Target, a bacterial deoxyuridine 5'-triphosphate nucleotidohydrolase: MNIPITGDERNITYAHEGDAGADLRSVEDTIITPNSRILVHTGLHMAIPSGYVGMVCPRSGFALKQGVTVLNAPGIVDSGYRGEVGVILLNTSEQTVTVHKGDRIAQMVFVPYVHMAFEHVESLPETDRGEGGFGSTGKE

Starting antibody Fv: VH: QVQLVQSGAEVKKPGASVKVSCKASGYDIDKYPMHWVRQAPGQRPEWMGWIFFKLPFTKYSQKFQDRVNLTRDTSASTVFMELINLRFEDTAIYYCIRIHGGSPWGQGTLVTVSS VL: EIVLTQSPLSLPVTLGQPASISCRSSQDLVFFLGVQMLNWFQQRPGQSPRRLIYKASNRESGVPDRFSGSGSGTDFTLRISRVEAEDIGVYYCMQSLQEPYTFGQGTRLEIK

Predicted complex (target, then binder):
């Protein structure tokens, strides 16, 4: 399945065959000061096929080693969106994080989705689980 | 041991400029911007801006952006704060500070503006 | 920009007694996951400020445990459980949520 893109094609790549996430790369040098957020530009625009959504997700190494996540993860990129794919990074650490041009700042996962019609009802059908969830031991 | 060592006190006339240095040691300067704060006599501290060593990024408080210039000498681990068109109300102690990661302050540089 | 208002501005205390200093913010200081971006600094006479408390309640390394910080949102408190002579000075709150970083007016702690 092909997705039309504009911008530097090197800024979105799959690192390994079988990866679910394509690495997104910064188009610029920037920094994220401690305990702050920034919009990082990729320079990419894309035409995601109808019925699919792009989800901008954190990279695990970036999160673990430097304390950086995607603030609005998963960032929703709709099939009709033609603007630049931007990444809202959050630095949760006490150290400044440097982002160089070409650095991997996030990953994108493409997911098929269902558009639901919402029907209001007065009550829901009963199930064996009912209103039970984690830690249900009966009524306290 | 983290140290922020500033240049000595200065006396200036109104309309002149001043340049205060701050030499950093004892930590990875590429991980923290250097902030500048001033404290006029009997007043609260006032944030002026920051400069980053590794990449040439700066941020200035809106109040000072037309009169302050932050520069760096990366080979000397030194930041410079220049304030131009000095007025009597610019008389203050000027501090460099690393706001995050323990918040060490320089020893302060008294700048006195008098006729 | 965020305005911080401290009270009291002058706080005479008896040695060995507790002291409390209030800081109120014009805006909520909450950051990601409920982190409160409020700091407390102590400035002893003739010295540079030093940080006592960060993220509202975390005590800086080397700060005595008689100092504690609390609060969230817009209302924060610095407490000294038993005032000692070395605690004389001016105390400032500072917000580091957004630039420009701003300070309160200061609270002068004096022994009466």

Antibody residues are marked HC (heavy chain) or LC (light chain) and numbered sequentially along each chain; unmarked residues are the target's. All structures and outcomes here come from computation, not experiment.

The site spans strands and loops. HC Trp50, HC Phe52 and HC Phe57 of CDR-H2 surround Ile31, while CDR-H1 meets Gln95 and Thr96. CDR-H3 lies against Pro34 and Glu94, and CDR-L1 covers Asn35 and Leu90.

## Variant 1

Q: How would the antibody fare with HC lysine 31 to tryptophan, HC tyrosine 32 to tryptophan and LC phenylalanine 31 to arginine?

A: Far worse than the start, by prediction. The original HC residues rest against Gln95, and LC Phe31 against Asn35, Ser36 and Leu90. Bulkier rings or a charge beside Leu90 may fit poorly, but no reliable structure emerges to check.

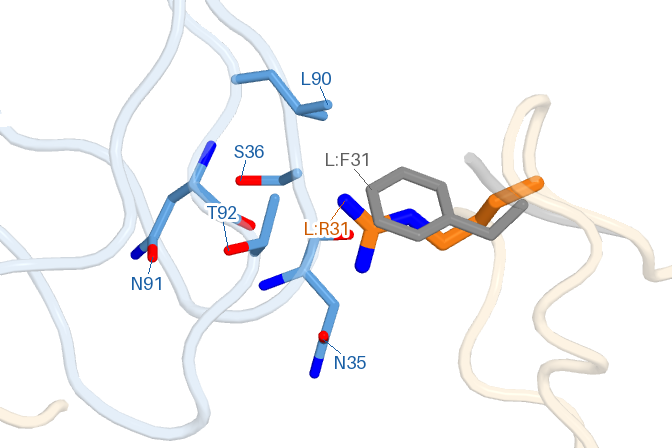
LC phenylalanine 31 to arginine, overlaid on the starting pose near Asn35 and Leu90, with the old side chain gray, the new orange and the target blue. Throughout, dashed lines are the polar contacts of just the one model drawn; the discussion ignores those that don't recur across predictions.

## Variant 2

Q: Do HC tryptophan 50 to lysine, HC phenylalanine 52 to tyrosine and LC phenylalanine 31 to valine raise binding?

A: They don't; predicted binding falls sharply. The new contacts are uncertain. Both original HC rings cover Ile31, so trading one for a charged chain plausibly spoils a hydrophobic patch.

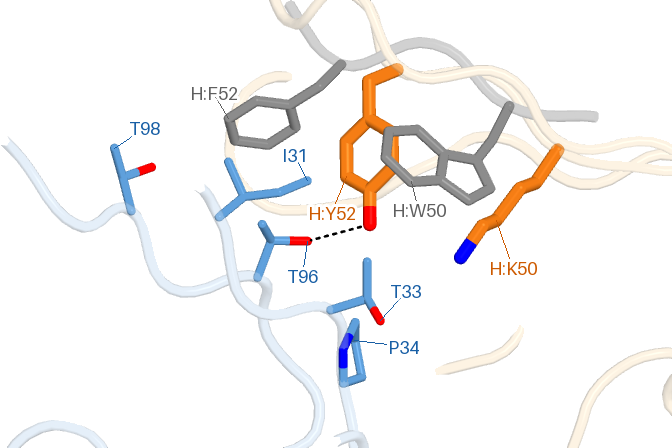
HC tryptophan 50 to lysine and HC phenylalanine 52 to tyrosine, near Ile31, Thr33 and Thr96.

## Variant 3

Q: Do HC lysine 54 to threonine and LC phenylalanine 31 to leucine leave binding unchanged?

A: No, predicted binding goes up, and this becomes the current lead. In CDR-H2, HC Lys54 only grazes Thr98 and His100, and threonine makes no lasting contact. LC Leu31 keeps Asn35 and Leu90 but releases Ser36, while LC Phe32 loses Thr92. These contacts don't explain the gain.

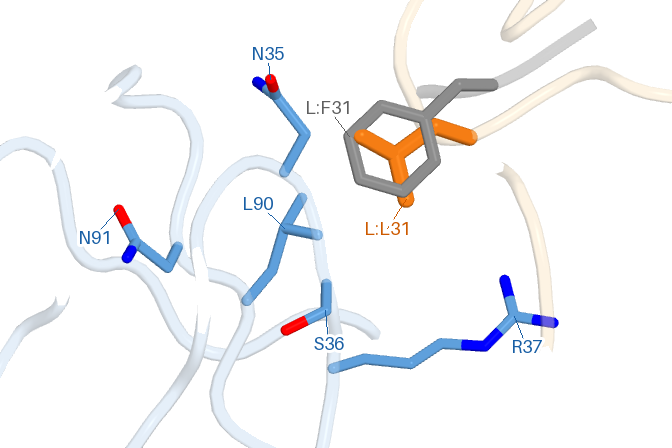
LC phenylalanine 31 to leucine, near Asn35, Ser36 and Leu90.

## Variant 4

Q: With HC phenylalanine 52 to glutamine and LC methionine 37 to tyrosine, is binding tighter or looser than the current lead's?

A: Much looser, as modelled. The antibody cannot be placed reliably. Glutamine may poorly replace the ring against Ile31 and Thr96, or tyrosine may crowd Asn35, where the CDR-L1 methionine rests.

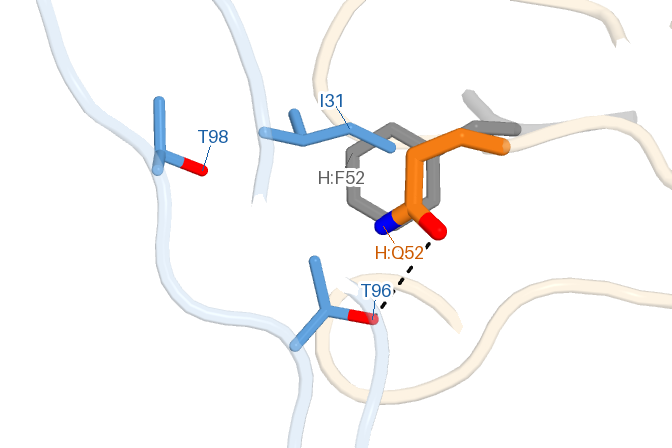
HC phenylalanine 52 to glutamine, near Ile31 and Thr96.

## Variant 5

Q: What is the expected outcome of HC phenylalanine 57 to histidine and LC leucine 31 to glutamate?

A: Greatly diminished binding is expected. No dependable complex forms in the model. Both mutations bring polarity to nonpolar contacts, at Ile31 and Leu90 respectively, which may be the cost.

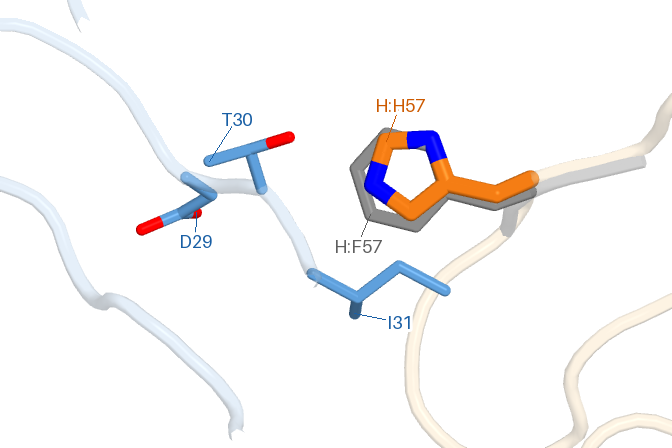
HC phenylalanine 57 to histidine, near Thr30 and Ile31.

## Variant 6

Q: Can I order HC proline 33 to leucine without worrying about losing binding?

A: Yes, binding is predicted to improve, and the mutation joins the current lead. Like proline, this CDR-H1 leucine sits against Thr33. HC Tyr32 gains a hydrogen bond to Gln95, although HC Lys31 loses one to Thr96 and LC Leu31 leaves Leu90. Replacing rigid proline may let the loop settle better.

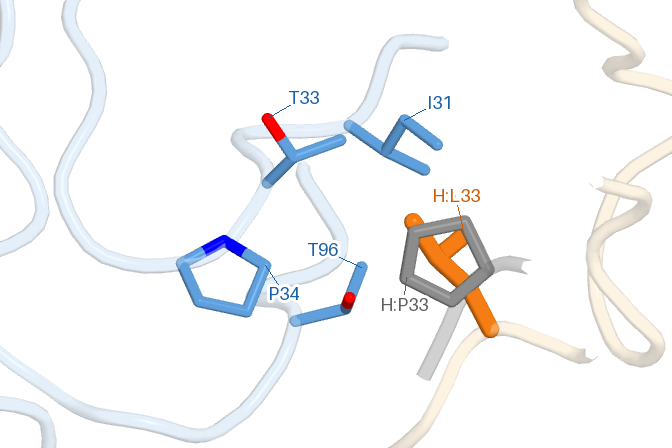
HC proline 33 to leucine, near Thr33 and Thr96.

## Variant 7

Q: How would the current lead fare with LC valine 35 to threonine, LC methionine 37 to lysine and LC serine 96 to asparagine?

A: Likely better, by prediction, and all three carry forward. Where methionine simply touches Asn35, LC Lys37 hydrogen-bonds to it and forms a salt bridge with Glu94. LC positions 35 (CDR-L1) and 96 (CDR-L3) have no stable contact before or after. The charge pairing is the likeliest cause, though it is not tested alone.

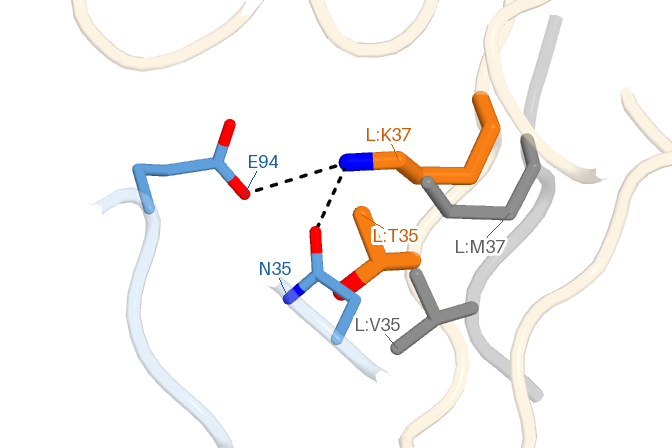
LC methionine 37 to lysine and LC valine 35 to threonine, with Asn35 and Glu94.

## Variant 8

Q: Do HC tyrosine 32 to glutamine and LC leucine 33 to tyrosine raise binding?

A: They don't; computed binding drops steeply. Glutamine loses the tyrosine's packing and hydrogen bond at Gln95. In CDR-L1, LC Tyr33 gives up leucine's contact with Thr92, which LC Phe32 picks up, and LC Lys37 loses its hydrogen bond to Asn35. Either mutation could be responsible.

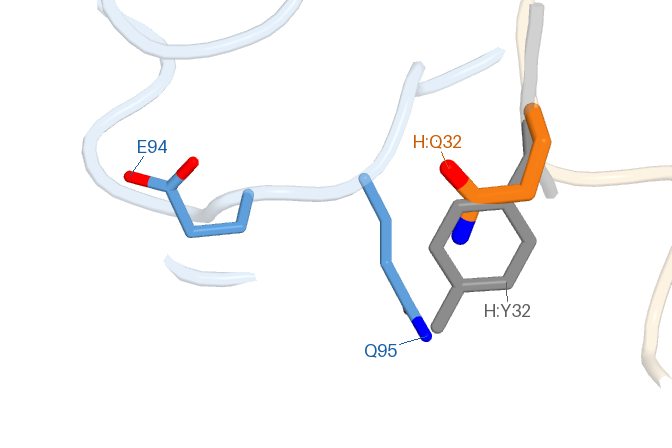
HC tyrosine 32 to glutamine, near Glu94 and Gln95.

## Variant 9

Q: Does HC tyrosine 32 to histidine leave binding unchanged?

A: Yes, predicted binding is about the same, so the current lead stays. Histidine only brushes Glu94 and Gln95, but the HC Gly101 backbone hydrogen-bonds to Glu94 and LC Phe32 reaches Thr92, perhaps compensating. Losing the Gln95 contacts therefore seems insufficient to explain variant 8.

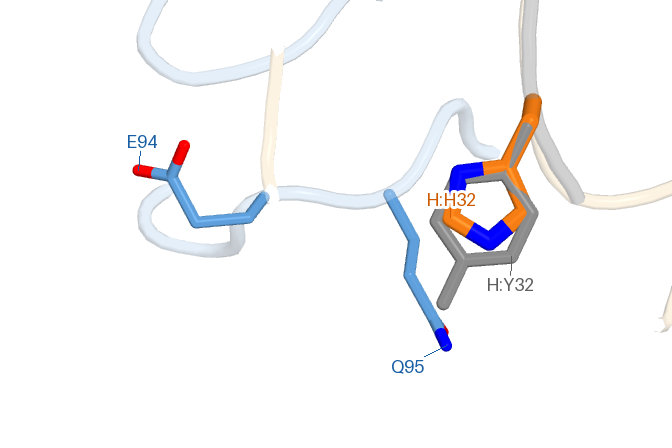
HC tyrosine 32 to histidine, near Glu94 and Gln95.

## Variant 10

Q: Do HC leucine 55 to asparagine and HC phenylalanine 57 to tyrosine make a tighter or a looser binder?

A: A much looser one, as modelled. Tyrosine retains the packing on Thr30 and Ile31, but asparagine loses the CDR-H2 leucine's hold on Asp29 and Thr98. HC Gly101 gains a backbone hydrogen bond to Glu94, while LC Lys37 loses its bond to Asn35. The missing leucine packing is a plausible cause.

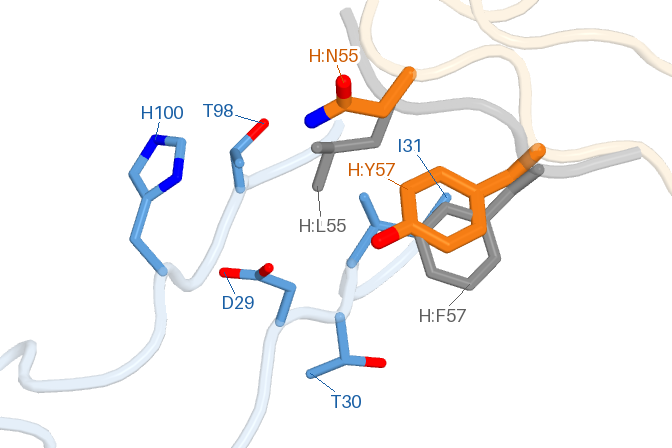
HC leucine 55 to asparagine and HC phenylalanine 57 to tyrosine, near Asp29, Ile31 and Thr98.

## Variant 11

Q: What is the expected outcome of HC phenylalanine 57 to lysine and LC lysine 37 to asparagine?

A: Diminished binding is expected. HC Lys57 still lies on Ile31 but loses Thr30. Short, neutral LC Asn37 hardly reaches Asn35 and forfeits both the hydrogen bond and the Glu94 salt bridge. Both mutations may contribute.

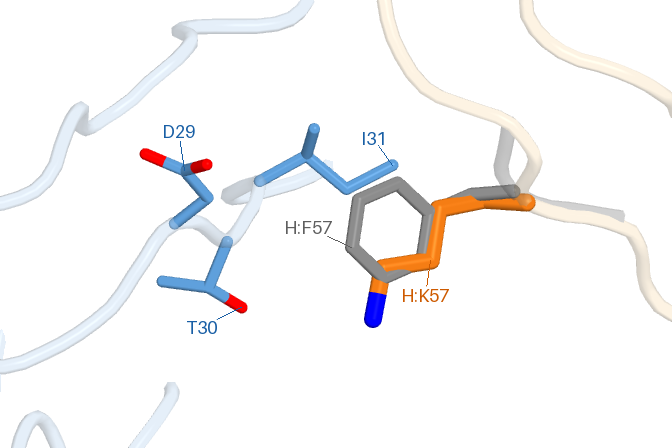
HC phenylalanine 57 to lysine, near Thr30 and Ile31.

## Variant 12

Q: Can I order HC tyrosine 32 to tryptophan, HC tryptophan 50 to phenylalanine and LC leucine 33 to tyrosine without risking binding?

A: No, predicted binding drops heavily. HC Trp32 lies against Glu94 and Gln95 without the hydrogen bond, and the smaller HC Phe50 loses Ile31 and only skims Thr33. As in variant 8, LC Tyr33 leaves Thr92 and the LC Lys37 bond to Asn35 disappears, casting suspicion on this shared mutation.

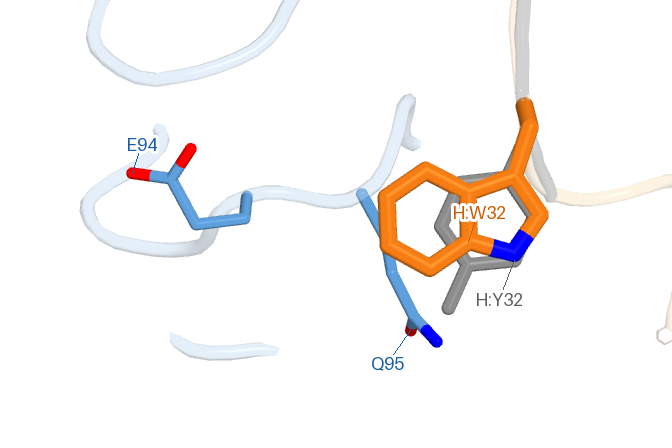
HC tyrosine 32 to tryptophan, near Glu94 and Gln95.

## Variant 13

Q: How would the current lead fare with HC tyrosine 32 to glutamate, HC glycine 101 to arginine and LC phenylalanine 32 to leucine?

A: Far worse, by prediction. Without a trustworthy structure, the reasons are guesses: glutamate may repel Glu94, arginine may crowd CDR-H3 where glycine just reaches Glu94, and leucine may cover Leu90 less well than the ring.

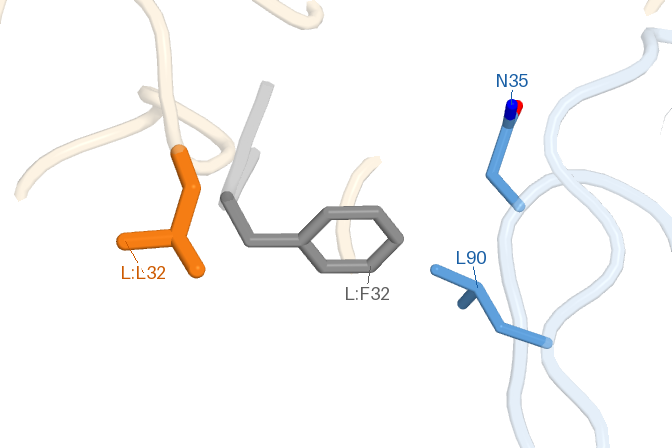
LC phenylalanine 32 to leucine, overlaid on the earlier pose near Asn35 and Leu90.

## Variant 14

Q: Does LC phenylalanine 32 to tryptophan raise binding?

A: It doesn't; computed binding is roughly flat, and the current lead stays. The larger CDR-L1 ring keeps Leu90 and adds Asn35 and Thr92. There appears to be room here, but the extra contact brings no clear benefit.

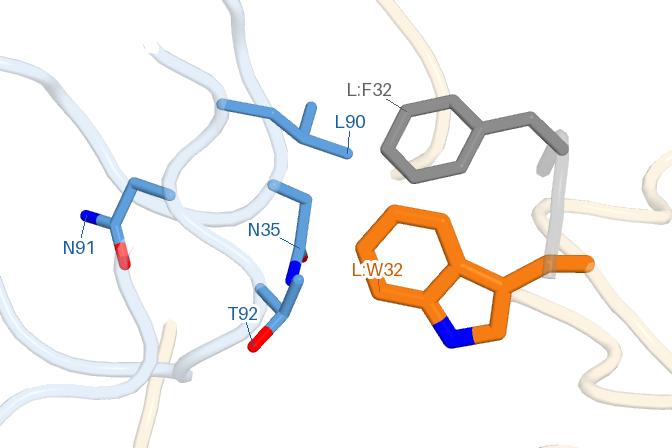
LC phenylalanine 32 to tryptophan, near Asn35, Leu90 and Thr92.

## What the predictions favor

The best design is variant 7: VH: QVQLVQSGAEVKKPGASVKVSCKASGYDIDKYLMHWVRQAPGQRPEWMGWIFFTLPFTKYSQKFQDRVNLTRDTSASTVFMELINLRFEDTAIYYCIRIHGGSPWGQGTLVTVSS VL: EIVLTQSPLSLPVTLGQPASISCRSSQDLVLFLGTQKLNWFQQRPGQSPRRLIYKASNRESGVPDRFSGSGSGTDFTLRISRVEAEDIGVYYCMQNLQEPYTFGQGTRLEIK

Predicted to bind far better than the start, it carries HC Leu33, HC Thr54, LC Leu31, LC Thr35, LC Lys37 and LC Asn96.

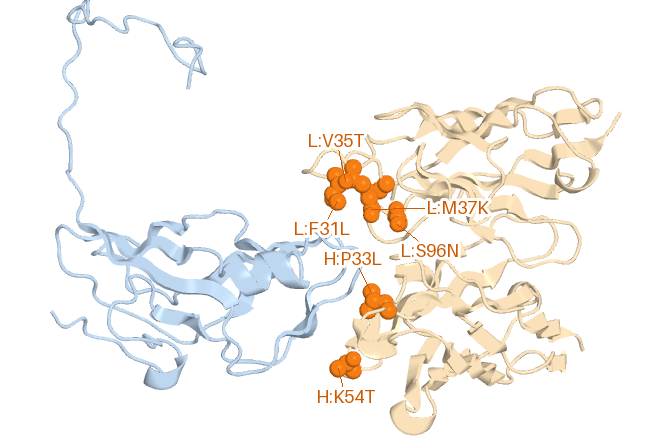
The final complex, with the target pale blue, the antibody pale orange and mutated side chains as orange spheres.

The predictions favor an aromatic cluster of HC Trp50, HC Phe52 and HC Phe57 around Ile31, flanked by HC Leu33 on Thr33 and Thr96 and HC Leu55 on Asp29 and Thr98. HC Lys31 pairs backbones with Thr96, and HC His100 rests on Pro34 and Glu94. On the light chain, they favor nonpolar residues at LC 31, 32 and 33, against Asn35, Leu90 and Thr92, and a long, positive LC Lys37 linking Asn35 and Glu94.

Histidine at HC 32 and tryptophan at LC 32 are tolerated. The predictions argue against polar or charged replacements in the CDR-H2 cluster, at HC 55 or at LC 31, and against tyrosine at LC 33, though each warning rests on mutations made in combination.